# Tuning a minibinder against a CheC-like protein

The binder covers a mixed surface of helices, strands and loops on its target, a CheC-like domain-containing protein from Methanolobus.

Target sequence: MTRQLDNFLIDAFKEIGSIGMGNATTALSQLIEKRVQLNLSDARLFEPSAIIDIIPDSITMTGIMIPIHGDMNGLVMLLFEFGNAVYLSNLLLQSIEHEDDPSIYESALLETGNIIAGSYLNSLSSFLNLKIMHSVPDISIGNIEEILKKSLNMMHKEPEGILNMETMFMVYTSEKDVGAGTIYGDMFLLLEEESLDRMQNSIQEMLK

Starting binder: MTKEELKEFIKDELPKRSELAVDIFRKYAGSSSSGGFKPFDEDDMSDEDRELLRKIFEIKFELYKLWRELNQ

Structure prediction before any mutation:
């Protein structure tokens, strides 16, 4: 797959991503009862080996990993820096009285991952006219190298390409609108070669 | 400052900023009988701590963006 065709694919993915993020925004706003804005700031396609250079290895990440299957096979990996993940969990758990149980924290973040990835994958599936399903998410805390290792173990085949979508979360916590809540995250779509090829072919057929 | 020196600076600063944010959250999080975390309403934070937290997240975001540019 060449970089020039990748630029066209990237523009398509930015458009698909914006639709999916809009749907995710609505669902998340209802869940946390706060105004949320999700923006896709950039999209990039690169080789799997480049991911460890994109994320600094000194920071602790929370990774939500969601296998996908059907007409496309691979993995969605949603990453939040640790401080961002703590802030997000605080928002998610405010409206629910609960026991002191770390699994509640993880369950809330897993549900967030389902909403974001599900909204994106639904938009992708509709746009490409491909059947894309996802499995039960898993969660891991570690540096990028540890999370990537776990992600690769969850995949049937080694990924051939990674589509990264830089996502900025804006959360407005009060009407004062000074919110603490500019959170960023990254979404990586790790795809097998056949999935990349099918995606490219579907987009080319749309263009004729 | 060289590109590599700037990369090392960012690698050192990002975790420090994350810990500062967590320290502010701990100030408002209640203790539980099991030592866990109790979430709190952000509206209960002092204006000073809210502004400090906002700055911490902005600095983390800017450092992260700079890292991405340097590794491009």
């Amino acid at each position: 797959m060449t970089r020039q065709l990748d630029n066209f694919l990237i523009d398509a993915f930015k458009e698909i991503g914006s639709i999916g993020m809009g749907n995710a925004t609505t669902a998340l706003s209802q869940l946390i009862e706060k105004r949320v804005q999700l923006n896709l700031s950039d999209a990039r396609l690169f080789e799997p080996s480049a991911i460890i250079d994109i994320i600094p290895d000194s920071i602790t990440m929370t990774g939500i990993m969601i296998p996908i299957h059907g007409d496309m096979n691979g993995l969605v990996m949603l990453l939040f820096e640790f401080g961002n993940a703590v802030y997000l969990s605080n928002l998610l758990l405010q409206s629910i009285e609960h026991e002191d149980d770390p699994s509640i924290y993880e369950s809330a973040l897993l549900e967030t991952g389902n909403i974001i990835a599900g909204s994106y994958l639904n938009s992708l599936s509709s746009f490409l006219n491909l059947k894309i399903m996802h499995s039960v998410p898993d969660i891991s805390i570690g540096n990028i190298e540890e999370i990537l290792k776990k992600s690769l173990n969850m995949m049937h085949k080694e990924p051939e390409g990674i589509l990264n979508m830089e996502t900025m979360f804006m959360v407005y916590t009060s009407e004062k609108d000074v919110g603490a809540g500019t959170i960023y995250g990254d979404m990586f779509l790790l795809l097998e070669e056949e999935s990349l090829d099918r995606m490219q072919n579907s987009i080319q057929e749309m263009l004729k | 400052m060289t590109k590599e020196e700037l990369k090392e600076f960012i690698k050192d600063e990002l975790p420090k900023r994350s810990e500062l944010a967590v320290d502010i959250f701990r100030k408002y999080a209640g203790s539980s009988s099991s030592g866990g975390f109790k979430p709190f309403d952000e509206d209960d934070m002092s204006d000073e701590d809210r502004e400090l937290l906002r700055k911490i997240f902005e600095i983390k975001f800017e450092l992260y963006k700079l890292w991405r540019e340097l590794n491009q």

Every structure and binding effect described here is computed rather than measured. Each mutant is compared with the baseline, the best design so far, and its substitutions are kept only where stated. Substituted residues belong to the binder, and their contact partners to the target.

## 1. K38R and R50K

Problem: Loop residue K38 grazes target D100, while R50 in helix 2 brushes K176 and V178. What do K38R and R50K do?

Solution: Predicted binding is unchanged. R38 makes a backbone hydrogen bond to Y105, and K50 has no lasting partner. Both swaps preserve charge at marginal contacts, probably limiting their effect.

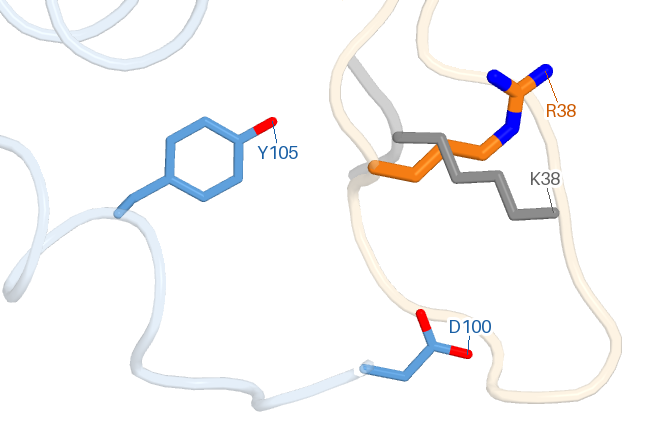
K38R is shown with the old side chain gray, the new one orange, and target D100 and Y105 blue. These views use one predicted model apiece and draw its polar contacts as dashes; the description keeps to bonds found in a majority of the models.

## 2. P39V and Y64K

Problem: Loop residue P39 rests against target L93 and H98. Y64 in helix 2 contacts P56 and Y184 and hydrogen-bonds to D186. How do P39V and Y64K fare?

Solution: The modelled interaction gets weaker. V39 adds Q94, while K64 forms a salt bridge with D186 but loses the ring's packing, which charge may not replace.

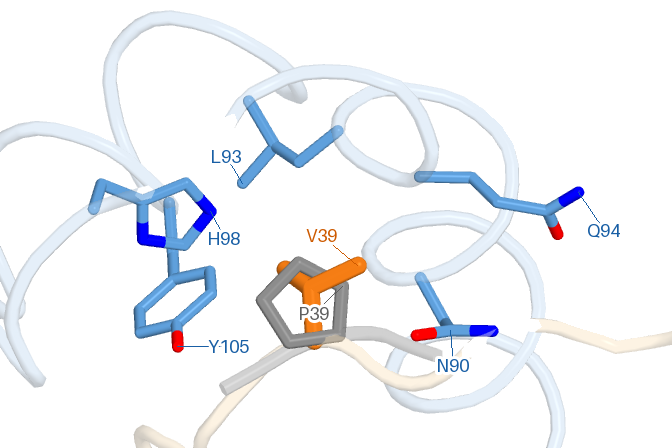
P39V is shown with target L93, Q94 and H98.

## 3. G36S and E42D

Problem: In the loop, G36 has no stable contact, while E42 hydrogen-bonds to target Y87 and touches T173. What follows from G36S and E42D?

Solution: Predicted binding holds steady. S36 meets P102 and Y105. The shorter D42 loses the Y87 hydrogen bond but gains a backbone one to Q94, so the changes may cancel.

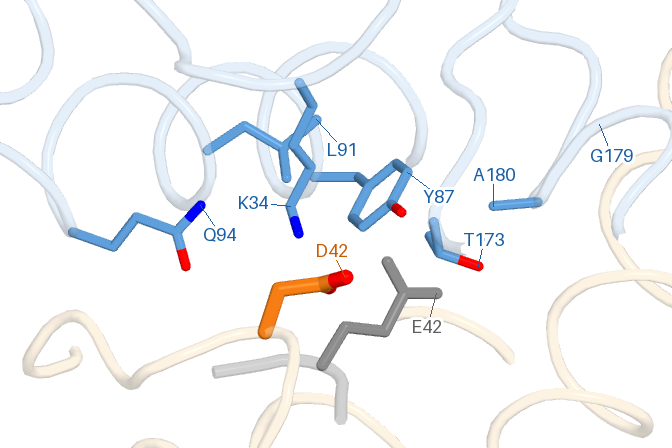
E42D is shown with target Y87, Q94 and T173.

## 4. F37V and E42G

Problem: Loop residue F37 lacks a regular partner, and E42 lies against target Y87. What happens with F37V and E42G?

Solution: Predicted binding is sharply reduced, and no reliable pose emerges. Glycine removes the side chain facing Y87 and may loosen the loop, but the smaller V37 could also contribute.

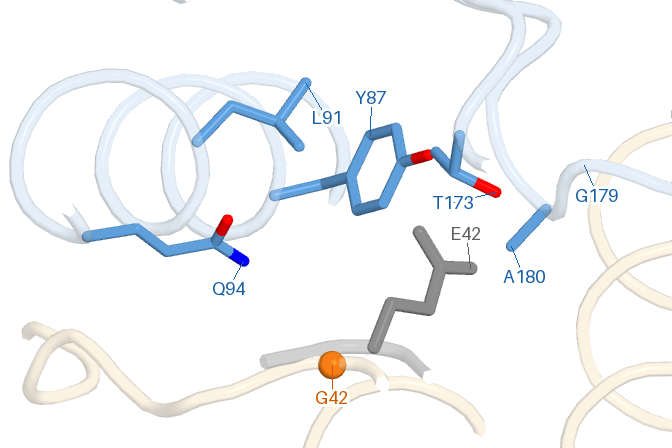
E42G is laid onto the baseline's pose, near target Y87 and T173.

## 5. F37I and F61Q

Problem: F37 has no settled contact, while F61 in helix 2 lies on target M168 and Y184. What do F37I and F61Q bring?

Solution: The modelled interaction is about as strong. I37 skims Y105. Q61 keeps Y184 and hydrogen-bonds to E166, perhaps offsetting lost packing.

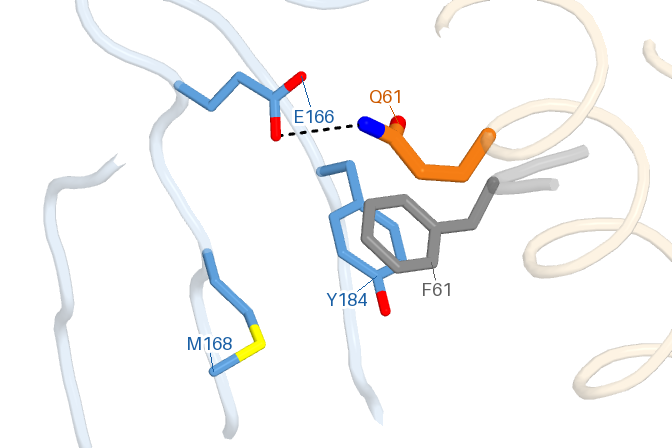
F61Q is shown with target E166, M168 and Y184.

## 6. S32Y and R68E

Problem: Loop residue S32 hydrogen-bonds to target D100. R68 in helix 2 forms salt bridges with E166 and D186 but sits near target R44. How do S32Y and R68E fare?

Solution: This mutant is expected to be a much weaker binder. Y32 lies along D100 to P102. E68 pairs with R44 but faces both acids, making repulsion a likely, though not isolated, cause.

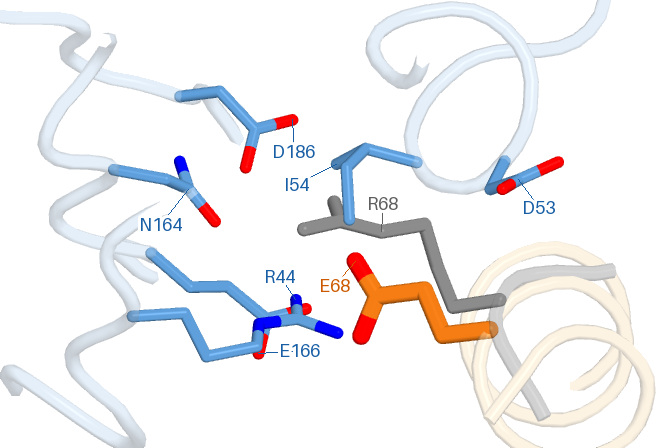
R68E is shown with target R44, E166 and D186.

## 7. S18K and F25K

Problem: In helix 1, S18 hydrogen-bonds to target E81 and the G83 backbone, while F25 covers V86 and Y87. What comes of S18K and F25K?

Solution: Predicted binding falls steeply, leaving no trustworthy pose. Lysine may be too long for the first site, too polar for the second, or both.

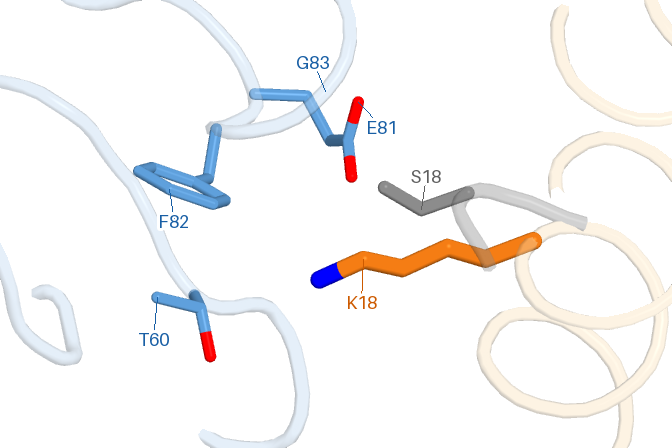
S18K is shown with target E81 and G83.

## 8. D47W and F61Y

Problem: In helix 2, D47 makes no lasting contact, and F61 touches target M168 and Y184. What do D47W and F61Y change?

Solution: Predicted binding stays level. W47 finds no partner, and Y61 adds T182 while retaining the ring's contacts, apparently doing much the same job.

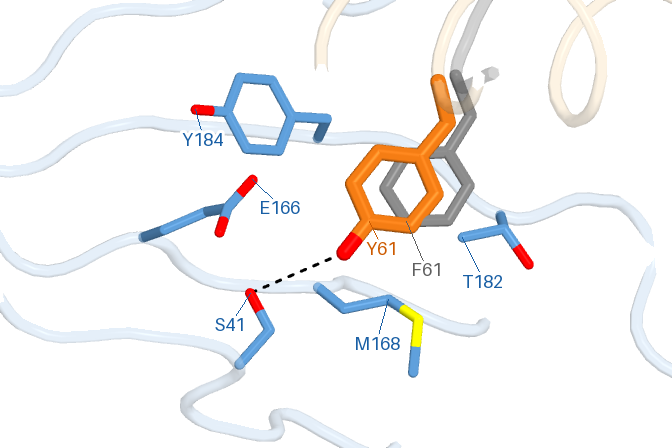
F61Y is shown with target M168, T182 and Y184.

## 9. P39V and K60Q

Problem: P39 touches target L93 and H98. K60 in helix 2 salt-bridges to E81 and hydrogen-bonds to N84. What about P39V with K60Q?

Solution: The modelled strength is unchanged. V39 again adds Q94, and Q60 holds E81 through a hydrogen bond. Since valine is tolerated here, Y64K probably explains mutant 2.

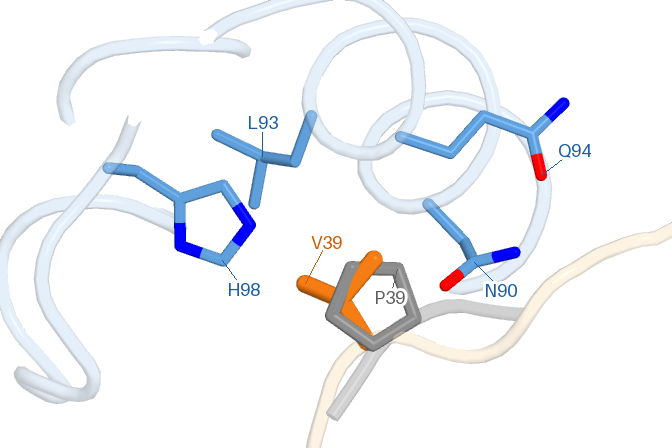
P39V is shown with target N90, L93, Q94 and H98.

## 10. K11N and F40S

Problem: K11 in helix 1 salt-bridges to target D57 and touches S58. Loop residue F40 rests on N90, with backbone hydrogen bonds to N90 and Q94. What do K11N and F40S do?

Solution: The modelled interaction gets far weaker, with no dependable pose. Losing the charge, the ring or both could be responsible.

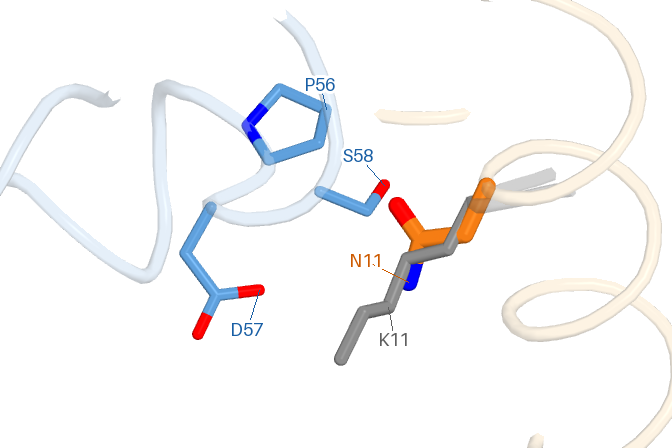
K11N is shown with target D57 and S58.

## 11. E42V and F61R

Problem: E42 hydrogen-bonds to target Y87, and F61 contacts M168 and Y184. How do E42V and F61R fare?

Solution: Predicted binding is improved, and this mutant becomes the baseline. V42 nestles against Y87, L91 and Q94. R61 keeps Y184 and salt-bridges to E166, plausibly suiting this acidic strand surface, although neither substitution is tested alone.

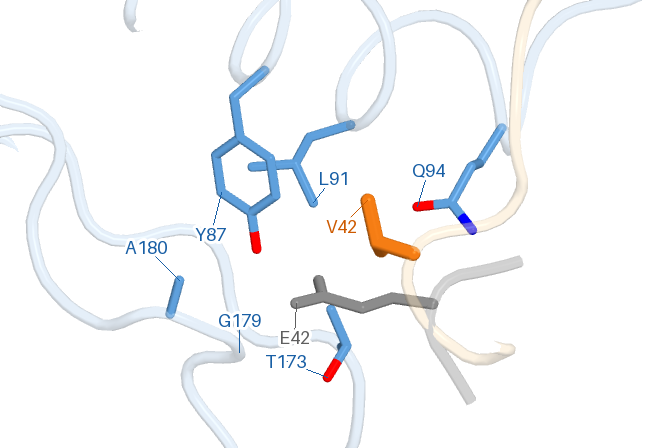
E42V is shown with target Y87, L91 and Q94.

## 12. F37M and L53Y

Problem: F37 now grazes target Y105, and L53 in helix 2 sits against Y87 and A180. What follows from F37M and L53Y?

Solution: A far weaker binder is expected. M37 touches V86, and Y53 hydrogen-bonds to N84. Binder F57 loses Y87 and A180, suggesting that tyrosine crowds its neighbour, though M37 may share the blame.

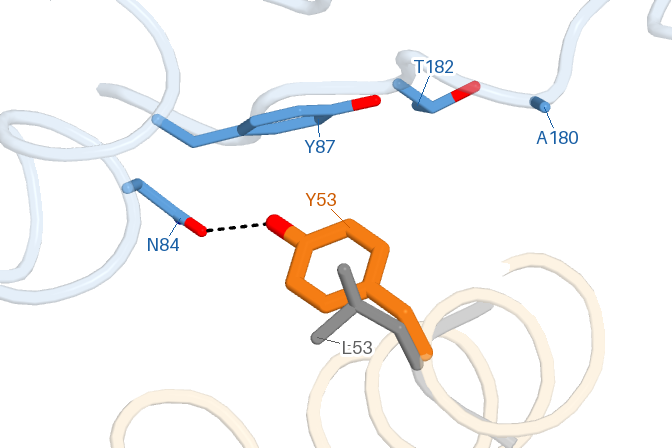
L53Y is shown with target N84, Y87 and A180.

## 13. K38F and V42E

Problem: K38 leans on target D100, and V42 on Y87, L91 and Q94. What happens with K38F and the reversal V42E?

Solution: The modelled interaction gets stronger, and both substitutions join R61 in the baseline. F38 covers V86 and makes a backbone hydrogen bond to N90, while E42 hydrogen-bonds to Y87 and Q94. Binder F37 gains T62, A85 and E106, suggesting a better seated loop.

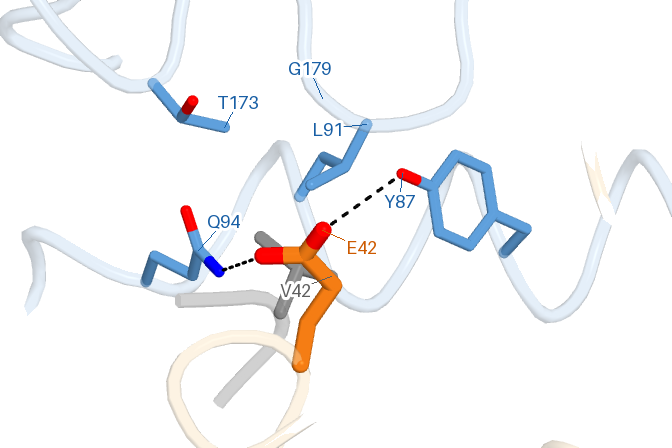
V42E is shown with target Y87, L91 and Q94.

## 14. D41N and E42V

Problem: Loop residue D41 has no regular partner, while E42 bonds to target Y87 and Q94. What do D41N and E42V bring?

Solution: Predicted binding is unchanged. N41 stays free, and V42 contacts N90, L91 and Q94, so packing may compensate for the lost hydrogen bonds.

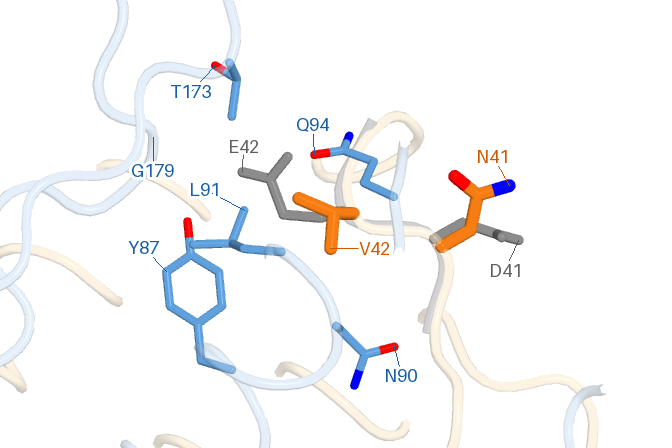
E42V and D41N are shown with target N90, L91 and Q94.

## 15. L53V and K60Q

Problem: L53 touches target Y87 and A180, and K60 engages E81 and N84. How do L53V and K60Q fare?

Solution: The mutant is expected to bind about equally well. V53 keeps Y87, and Q60 hydrogen-bonds to E81 and N84, again suggesting that this charge is dispensable.

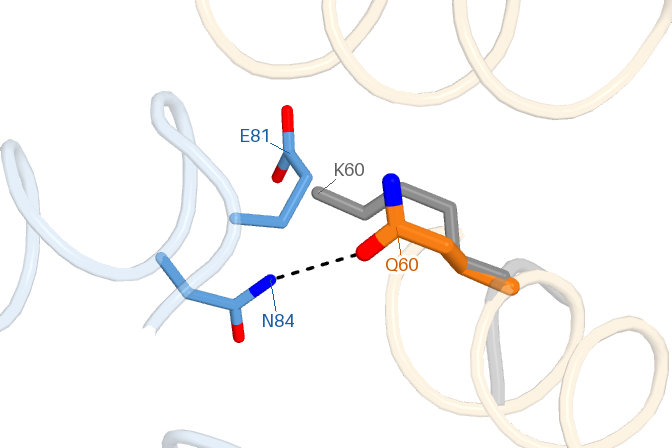
K60Q is shown with target E81 and N84.

## 16. F38A and E42D

Problem: F38 contacts target V86 and N90, and E42 bonds to Y87 and Q94. What comes of F38A and E42D?

Solution: Predicted binding is greatly reduced. A38 only brushes N90, D42 loses Q94, and binder F37 loses target F82. Aspartate is tolerated in mutant 3, so the missing ring is the likelier cause, although the baseline differs.

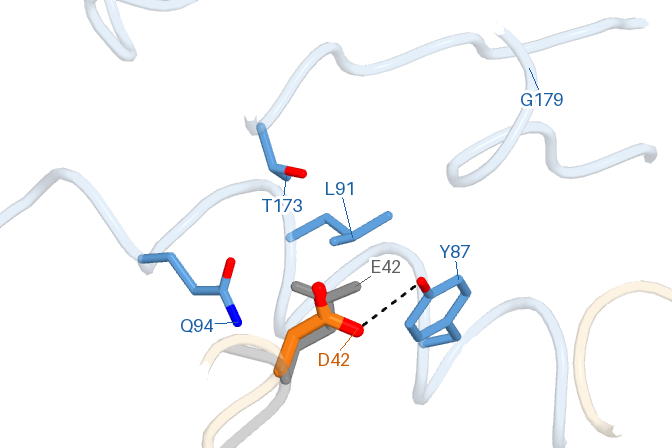
E42D is shown with target Y87, L91 and Q94.

## 17. S18N and F25I

Problem: S18 hydrogen-bonds to target E81, and F25 spans G83, V86 and Y87. What do S18N and F25I do?

Solution: A weaker binder is expected. N18 bonds to the G83 backbone instead, I25 retains only Y87, and binder E42 loses Y87. Thinner coverage of this target helix may explain the decline.

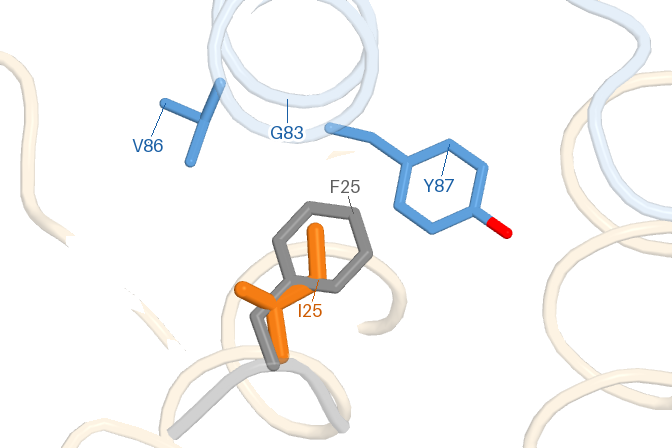
F25I is shown with target G83, V86 and Y87.

## 18. S18H and Y64F

Problem: S18 bonds to target E81, while Y64 rests on P56 and I59. What happens with S18H and Y64F?

Solution: The modelled interaction weakens. H18 keeps the E81 bond, F64 contacts I55, P56 and E81, and binder K11 loses D57 and S58. Either substitution might disturb the fit along this target loop.

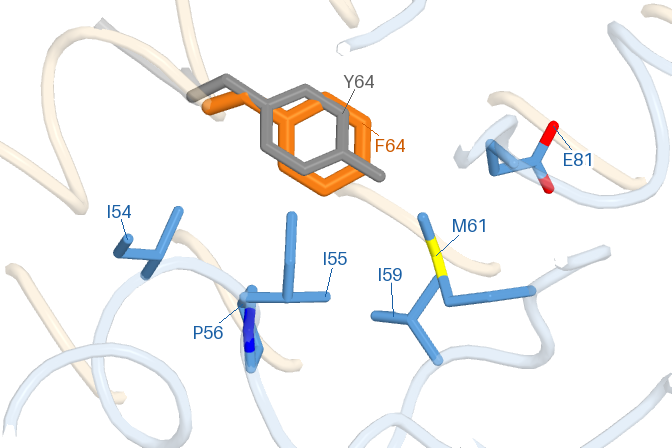
Y64F is shown with target I55, P56, I59 and E81.

## What this target wants

The best design is mutant 13, which differs from the start by K38F and F61R and is expected to be a much stronger binder.

Final binder: MTKEELKEFIKDELPKRSELAVDIFRKYAGSSSSGGFFPFDEDDMSDEDRELLRKIFEIKRELYKLWRELNQ

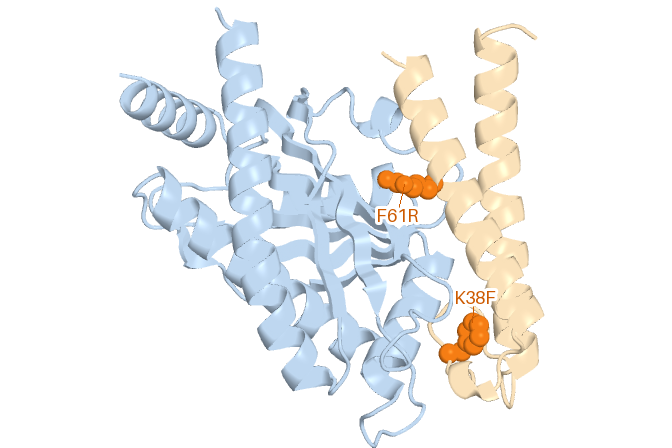
The final complex shows the target pale blue and the binder pale orange, with side chains that differ from the start as orange spheres.

The predictions favor aromatic rings at binder positions 25, 37, 38 and 40, around the target helix bearing V86, Y87 and N90. They also favor positive side chains facing acids: binder K11 at target D57, R61 at E166 and R68 at D186. The binder's small S18 and aromatic Y64 appear worth keeping, while position 42 accepts glutamate or valine and position 60 lysine or glutamine.

Because substitutions come in pairs, individual preferences remain inferences. The predictions argue against an acid at binder position 68, lysine at 25 or 64, larger residues at 18 or 53, and very small side chains at 38, 40 or 42.